Engineer: A methionine lies among small alanines on a helical face of the target, a GrpB family protein from Actinomycetota. A 79-residue minibinder is modelled against that face.

The target sequence is: MEAAAPITLVDVRELAPLAQEVIASFERDLGSALANVEVHHIGATSLPFGLTKGDVDVNVRVDESRFPAVVETLDERLAAAQPDNWTATFASFSADAYALPLGVQVTVIGSPDDFLLALRDHMRADASLLRRYDNIKVAAASGGSDAYWMAKDALLRQVLSTMRRGHRG

The starting binder is: MSKEILKLIVKFADEMFDILEEIKEAEEKGEVNKEAVEKMRELLKKMKKKLSPSQYEIFLSFFDPEDVNIIEAVEKASQ

Modelled complex:
């Protein structure tokens, strides 16, 4: 195929029960190995409405002292995702064995990387933003995976900059 | 819409985002950044030549209402 394959989008509300099952299964898998870590539903399936590729994302938040051990445990069980992007306060993983593809983002509490919950909560509170996000996803879906990622990233960078600018002022 | 047009829209959005930041930084000081406003005018002119009205609406979807108000004010002042 000369052009990139189009992205198929589904309504997040249709995935909600399955997303909950994935998160519960992930928590059970790690419960004996990783006591007292915060696991939070993030990403498109954590929003009240909108479109998604069908991935489920979670943020595992940990104290700085625990970060190396948590990353090591997850690295033994899940696939490292984009390891070139990892820092002393961020790591990410993926898993295909759950009912939906799972993305895991591990962040140190209080670090510069500790913004995923605030982003989620900001987006949950702004229906206009969610509709704009969907409009961009629909427009980008026919352009293939790279174009889809570029468009989403551009919107999210603007949202994050707006949130950070408010804190500066 | 084609991959090429979408990439162009994203490129324009990134450029506009940077220009908006320059304008807002000056506004925080009570100033007008004339260079940034002129850059916005030039970018809007280029977009008019390259994007259809529906594609321009997709471009606008990248910005919150406050930013869209700024863009539209510059656009109207250029007419």
């Amino acid at each position: 195929m000369e052009a990139a394959a189009p992205i198929t989008l589904v309504d997040v509300r249709e995935l909600a029960p399955l997303a909950q099952e994935v998160i519960a299964s992930f928590e059970r898998d790690l419960g004996s190995a990783l006591a007292n870590v915060e696991v939070h539903h993030i990403g498109a399936t954590s929003l009240p409405f909108g479109l998604t590729k069908g991935d489920v994302d979670v943020n595992v938040r940990v104290d700085e002292s625990r970060f190396p051990a948590v990353v090591e445990t997850l690295d033994e069980r899940l696939a490292a995702a984009q390891p070139d992007n990892w820092t002393a306060t961020f790591a990410s993983f993926s898993a295909d064995a759950y009912a939906l593809p799972l993305g895991v983002q591990v962040t140190v509490i209080g670090s510069p990387d500790d913004f995923l919950l605030a982003l989620r909560d900001h987006m949950r509170a702004d229906a206009s933003l969610l509709r704009r996000y969907d409009n961009i996803k629909v427009a980008a879906a026919s352009g293939g995976s790279d174009a889809y990622w570029m468009a989403k990233d551009a919107l999210l960078r603007q949202v994050l900059s707006t949130m950070r600018r408010g804190h500066r002022g | 819409m084609s991959k090429e047009i979408l990439k162009l829209i994203v490129k324009f959005a990134d450029e506009m985002f940077d220009i908006l930041e320059e304008i807002k930084e000056a506004e925080e000081k009570g100033e007008v950044n004339k260079e940034a406003v002129e850059k916005m005018r030039e970018l809007l002119k280029k977009m008019k030549k390259k994007l259809s009205p529906s594609q321009y609406e997709i471009f606008l979807s990248f910005f919150d209402p406050e930013d869209v108000n700024i863009i539209e004010a510059v656009e109207k002042a250029s007419q």

Analyst: That methionine is the target's M150. Its site also includes the nonpolar I136 and L155 and the charged R132, R157 and R165, and the binder faces it mainly with helices 1 and 3. All structures and binding outcomes here are computed predictions, not experimental measurements. Each variant is compared with the parent sequence, the best design up to that point.

Engineer: What does F62L do, in the binder's helix 3?

Analyst: It ranks worse. F62 rests against the target's I136, A151, A154 and L155, whereas the leucine variant cannot be placed reliably. Leucine is hydrophobic too, but may be too small to span that patch. F62 stays.

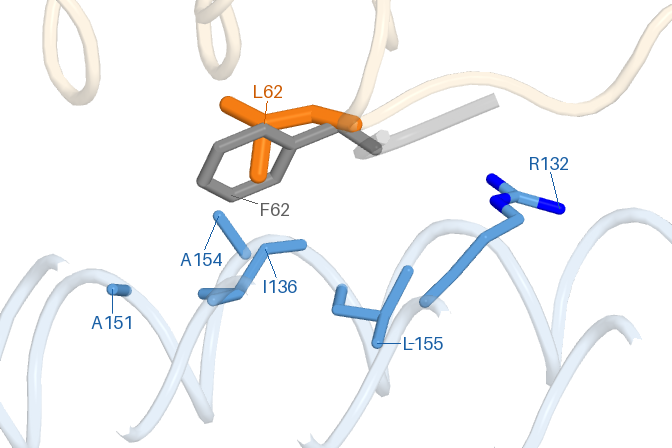
F62L near the target's I136, A151, A154 and L155, with the old side chain gray, the new one orange and target residues blue. Only one of the repeated predictions is pictured each time, with dashes for its possible hydrogen bonds; some don't hold up in repeat predictions, and the text doesn't count them.

Engineer: And L6Y, in helix 1?

Analyst: This variant also ranks worse. L6 touches the target's A140 and A147, and with tyrosine the binding arrangement becomes uncertain. A rigid ring with a polar hydroxyl probably fits poorly against these alanines, so the edit is dropped.

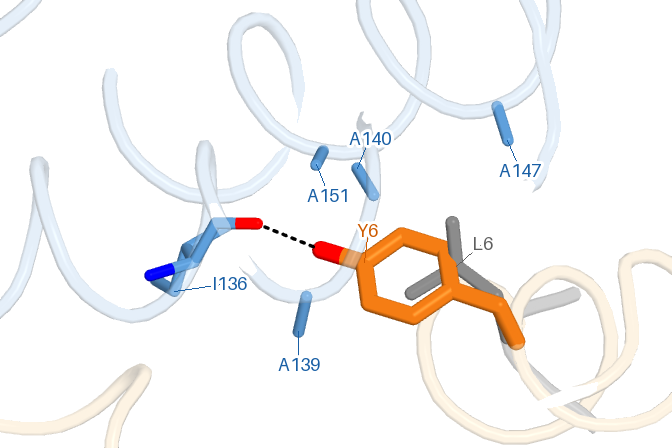
L6Y beside the target's A139, A140, A147 and A151.

Engineer: What about L6M at the same position?

Analyst: It is predicted to bind far more tightly. Methionine keeps the contacts with the target's A140 and A147 and extends to A139 and A151. The binder's M1 also gains contact with A139, including a hydrogen bond between their backbones. A flexible, unbranched side chain seems able to follow this surface while letting the N-terminus settle. L6M enters the parent sequence.

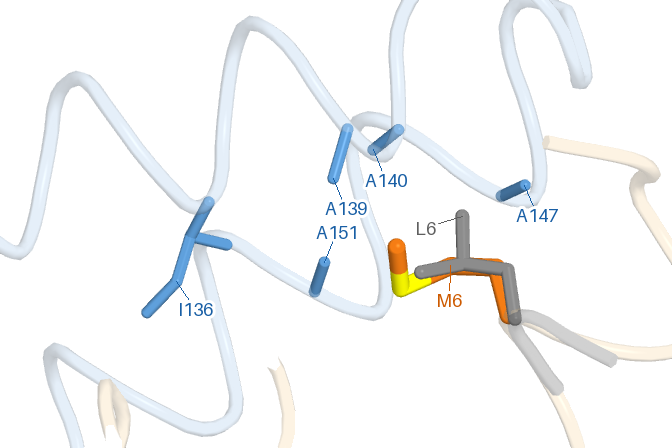
L6M among the target's A139, A140, A147 and A151.

Engineer: How do S2G, D14E, E28M and F63I fare together?

Analyst: The combination ranks far worse and is discarded. In the parent sequence, D14 forms a salt bridge with the target's R157, and the backbone of F63 hydrogen-bonds to R132. S2 and E28 only graze the target's G143 and R165, respectively. The variant has no dependable placement, and the loss cannot be assigned to one edit.

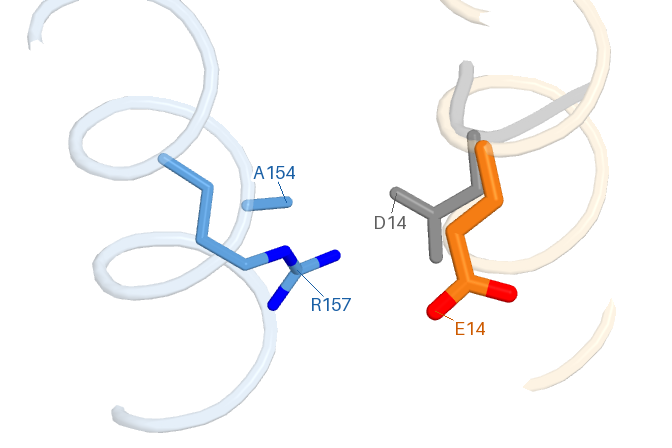
D14E near the target's A154 and R157, with the variant laid onto the parent sequence's pose.

Engineer: What happens with M1E, K3L, F17A and F62S?

Analyst: They are predicted to weaken binding greatly. Beforehand, M1 hydrogen-bonds to the target's A139, S142 and G143, K3 touches G143, F17 meets Q158, and F62 covers the patch around I136. Afterwards, the binder's position is unresolved. Losing the F62 ring is a plausible cause, given F62L, but the other edits may contribute. None is kept.

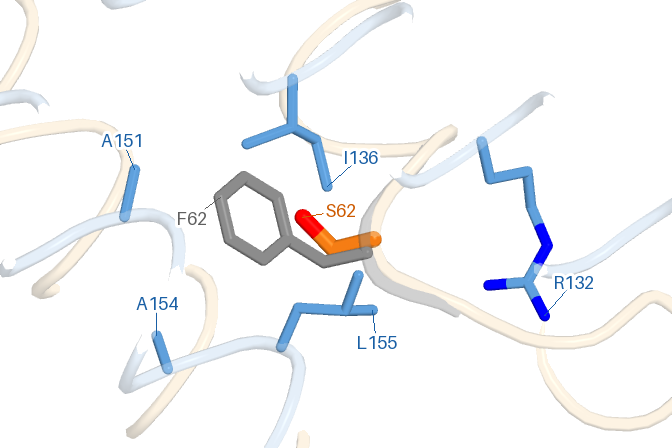
F62S facing the target's I136, A151, A154 and L155, with the variant laid onto the parent sequence's pose.

Engineer: How about K3S, near the start of helix 1?

Analyst: That ranks better. Lysine simply leans against the target's G143, while serine keeps the contact and adds a hydrogen bond to its backbone. Glycine has no side chain in the way, which likely suits a short polar partner. K3S is carried forward.

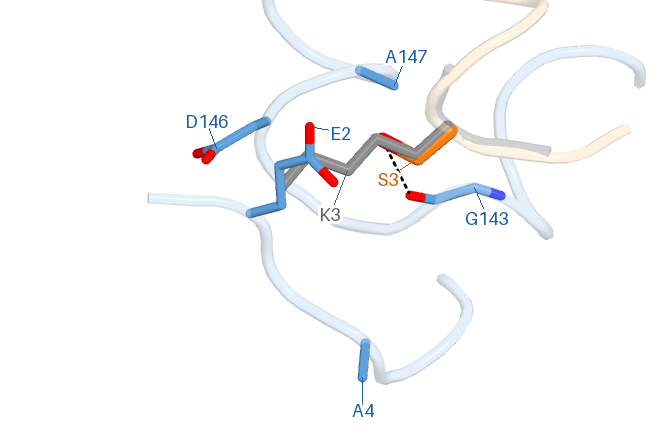
K3S near the target's G143, D146 and A147.

Engineer: Back in helix 3, what does F62T give?

Analyst: Predicted binding is far weaker. The contacts of F62 with the target's I136, A151, A154 and L155 give way to an arrangement too uncertain to interpret. Threonine is short and partly polar, so it presumably leaves much of this hydrophobic patch uncovered. The parent sequence is unchanged.

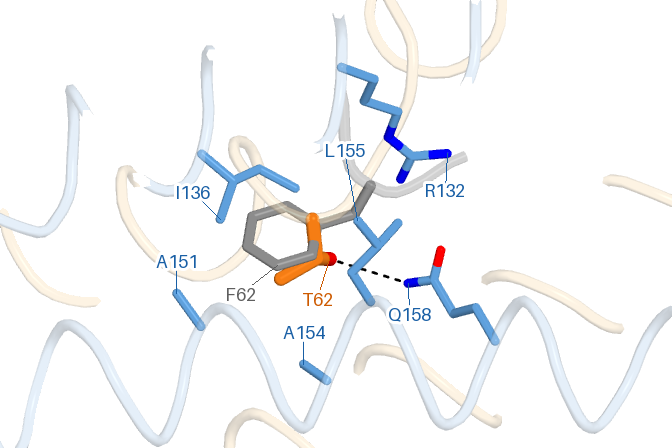
F62T opposite the target's I136, A151, A154 and L155.

Engineer: And F62L again, now that M6 and S3 are present?

Analyst: It ranks far worse. Leucine retains the target's I136 but loses A151, A154 and L155. Elsewhere, the binder's M1 loses its backbone hydrogen bonds with A139 and G143, and M6 loses A139. This suggests that the phenylalanine helps seat the whole binder, so it stays.

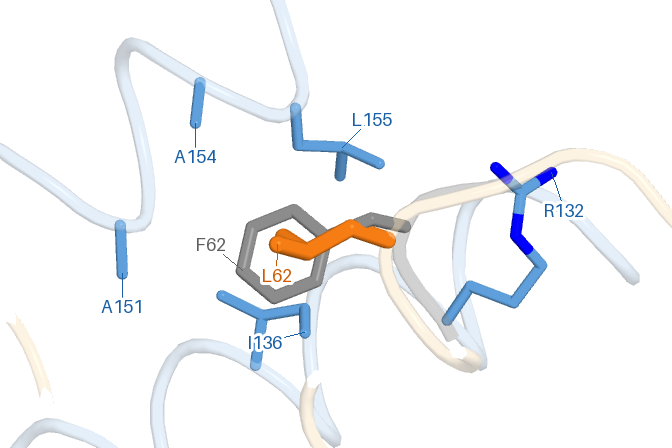
F62L in the updated binder, near the target's I136, A151, A154 and L155.

Engineer: What comes of K7D, E21D, K24G and D67F?

Analyst: This variant is predicted to bind far more weakly. In the parent sequence, K7 lies against the target's A147 and M150, E21 pairs with R165, K24 sits near that same arginine, and D67 brushes Q158. No trustworthy placement emerges after the edits. Shorter side chains could lose their reach, and glycine could loosen helix 1, but these effects cannot be separated. The set is dropped.

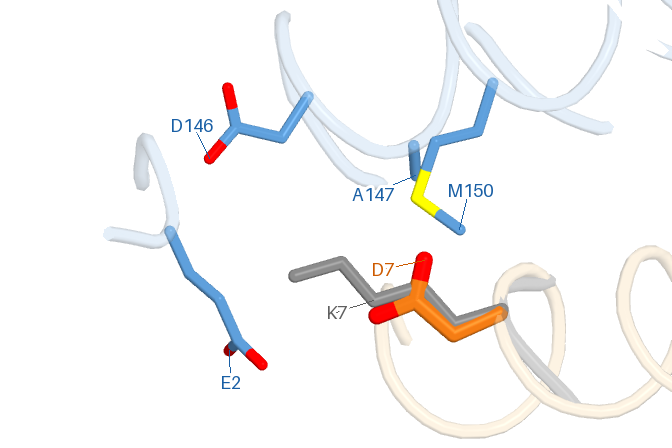
K7D near the target's D146, A147 and M150, with the variant laid onto the parent sequence's pose.

Engineer: What does E21Q do alone, in helix 1?

Analyst: It ranks about the same. The salt bridge to the target's R165 becomes a hydrogen bond, and the binder's F17 gains contact with S161. A neutral polar group of similar length appears to serve as well as the charge. With no clear gain, E21 remains.

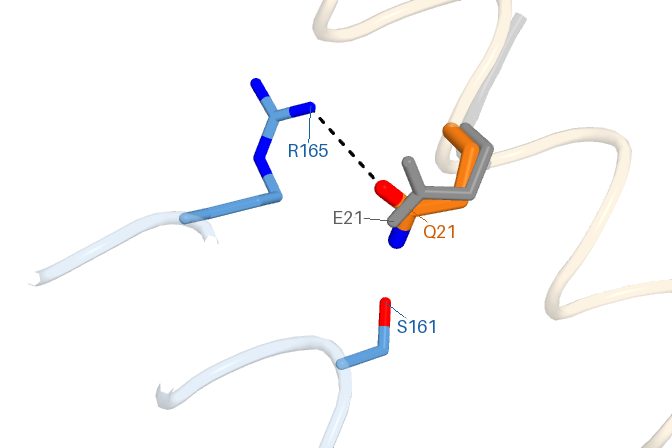
E21Q beside the target's S161 and R165.

Engineer: And S61Q, in helix 3?

Analyst: The edit is predicted to strengthen binding. Serine touches the target's I136 and hydrogen-bonds to R132 through its backbone. Glutamine preserves both interactions, lies along R132 and N135, and adds a hydrogen bond to N135. Its longer side chain and amide tip seem well matched to this polar border. S61Q joins the parent sequence.

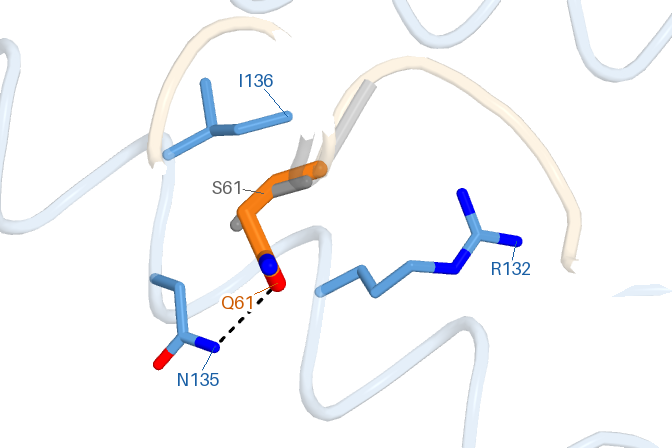
S61Q alongside the target's R132, N135 and I136.

Engineer: Next door, how does F62I fare?

Analyst: It ranks far worse. Isoleucine keeps the target's A154 and makes a backbone hydrogen bond to R132, but gives up I136, A151 and L155. The binder's V10 also moves its contact from A151 to A154. As with leucine, hydrophobicity without the ring's breadth appears insufficient. F62 is retained.

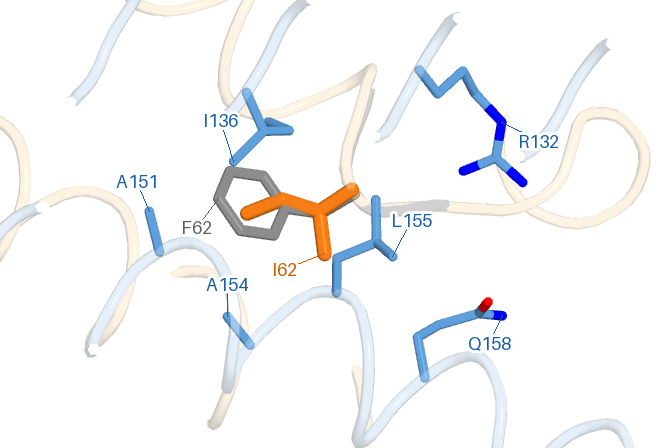
F62I near the target's R132, I136, A151, A154 and L155.

Engineer: What about K24Y, further along helix 1?

Analyst: Predicted binding is essentially unchanged. Lysine touches the target's R165, placing positive charges close together. Tyrosine keeps the contact and removes that pairing, yet brings no clear benefit. The repulsion may be weak at this edge of the site, and the edit is not adopted.

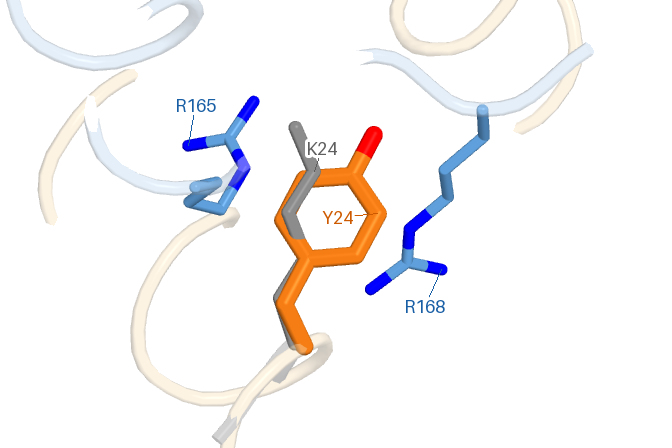
K24Y near the target's R165 and R168.

Engineer: And D14N, in the middle of that helix?

Analyst: The variant ranks level with the parent sequence. Asparagine replaces the salt bridge to the target's R157 with a hydrogen bond. As with E21Q, keeping the shape and a polar contact seems to be enough. D14 stays.

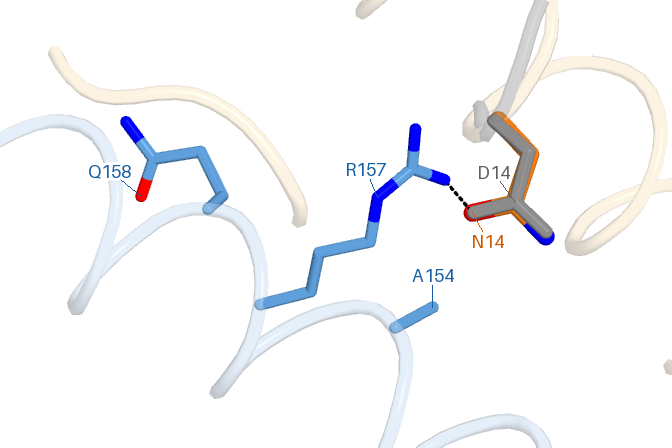
D14N beside the target's A154, R157 and Q158.

Engineer: What does E35K do, in helix 2?

Analyst: It makes no appreciable difference to the ranking. Neither glutamate nor lysine has a lasting contact with the target, which probably explains why reversing the charge matters so little. The parent sequence keeps E35.

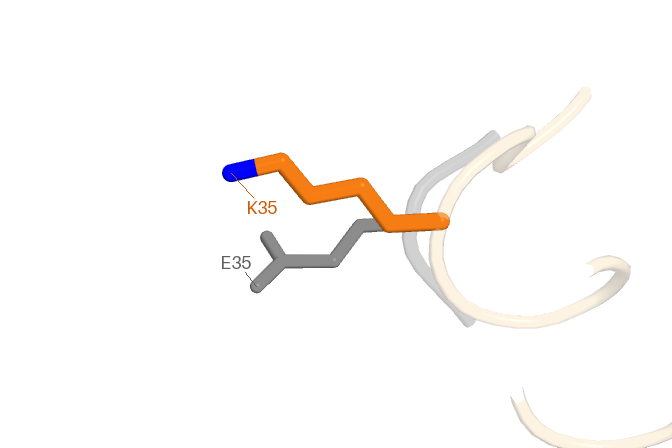
E35K, with no target residue close enough to be drawn.

Engineer: How does M6F compare, in helix 1?

Analyst: It is predicted to bind far more weakly. Phenylalanine touches the target's A139, A140, A147 and A151, just as methionine does. However, the binder's M1 loses its contact with A139 and its backbone hydrogen bonds with A139 and G143. The rigid ring may prop the N-terminus away from the target, which would also fit the tyrosine result. M6 remains.

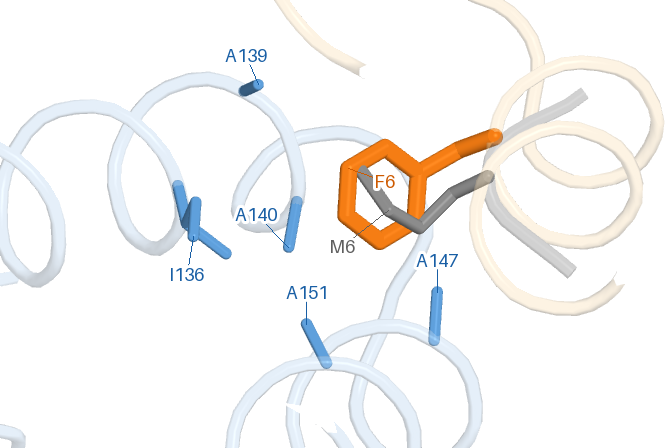
M6F against the target's A139, A140, A147 and A151.

Engineer: What about F63M, in the loop after helix 3?

Analyst: That ranks far worse. The backbone hydrogen bond to the target's R132 survives, but the binder shifts: M1 loses its hold on A139, and S3 no longer rests against G143. The local contact does not explain this, though the ring might support the binder's own shape. The edit is left out.

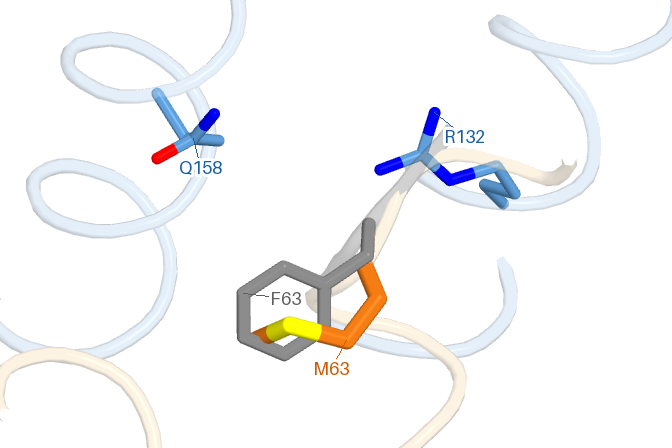
F63M near the target's R132 and Q158.

Engineer: And E4K, F17I, K24Y and D64P together?

Analyst: The variant ranks better, and the whole set is kept. In helix 1, position 4 has no persistent target contact before or after. I17 touches the target's R157 and Q158, where F17 touches Q158 and S161, and Y24 stays against R165 without lysine's positive charge. In the loop, P64 trades aspartate's hydrogen bond to the target's T162 for contact with Q158. The binder's F63 also gains Q158, while E21 loses its salt bridge with R165. Closer packing around Q158 or a stiffer loop could help, but no single edit can be credited, and K24Y alone is neutral.

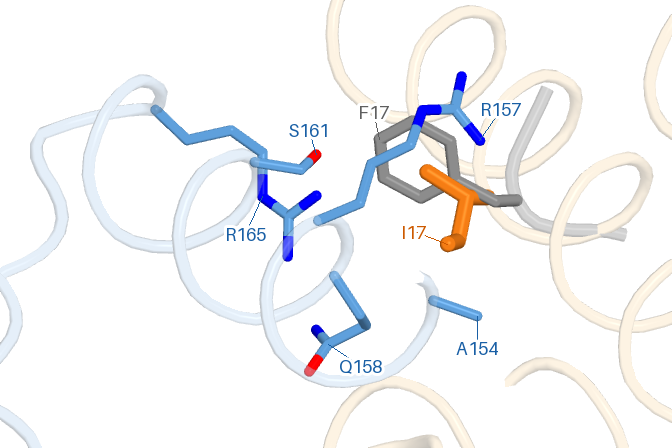
F17I near the target's R157, Q158 and S161.

Engineer: Which design is best overall?

Analyst: That last variant, which carries K3S, E4K, L6M, F17I, K24Y, S61Q and D64P. It ranks far better than the starting binder, and its interface is predicted with confidence.

Its sequence is: MSSKIMKLIVKFADEMIDILEEIYEAEEKGEVNKEAVEKMRELLKKMKKKLSPSQYEIFLQFFPPEDVNIIEAVEKASQ

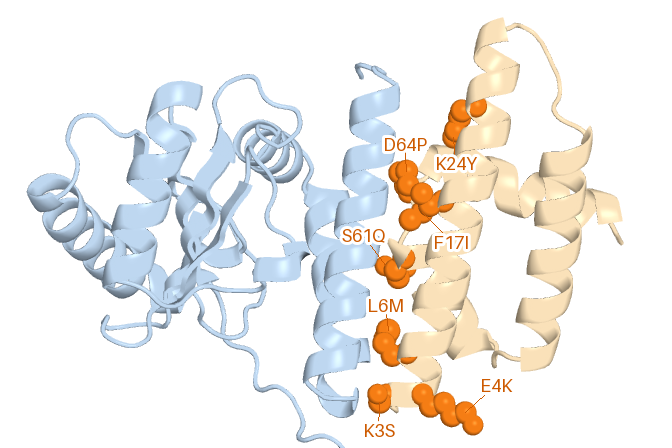
The final complex, with the target pale blue, the binder pale orange and side chains that differ from the start shown as orange spheres.

Engineer: So what does this target want from a binder?

Analyst: The predictions favor nonpolar side chains of the right shape at the centre. The binder's F62 spans the target's I136, A151, A154 and L155, flexible M6 follows the neighbouring alanines, and K7 and V10 lie against M150. At one end, they favor a small polar residue at binder position 3 and an M1 backbone close enough to hydrogen-bond with the target's A139 and G143. At the border, the binder's Q61 supplies an amide that reaches N135.

The target's arginine-rich side appears more tolerant. Binder positions 14 and 21 each accept an acid or its matching amide, and position 24 takes lysine or tyrosine. In the final model, the binder's D14 and D18 pair with R157, E66 and D67 pair with R165, and I17, F63 and P64 gather around Q158.

The predictions argue against smaller side chains at binder position 62, aromatic rings at position 6, and replacing F63 with methionine. Even an edit that preserves its own contacts can rank far worse, so the fit of the binder's N-terminus deserves checking wherever the edit lies.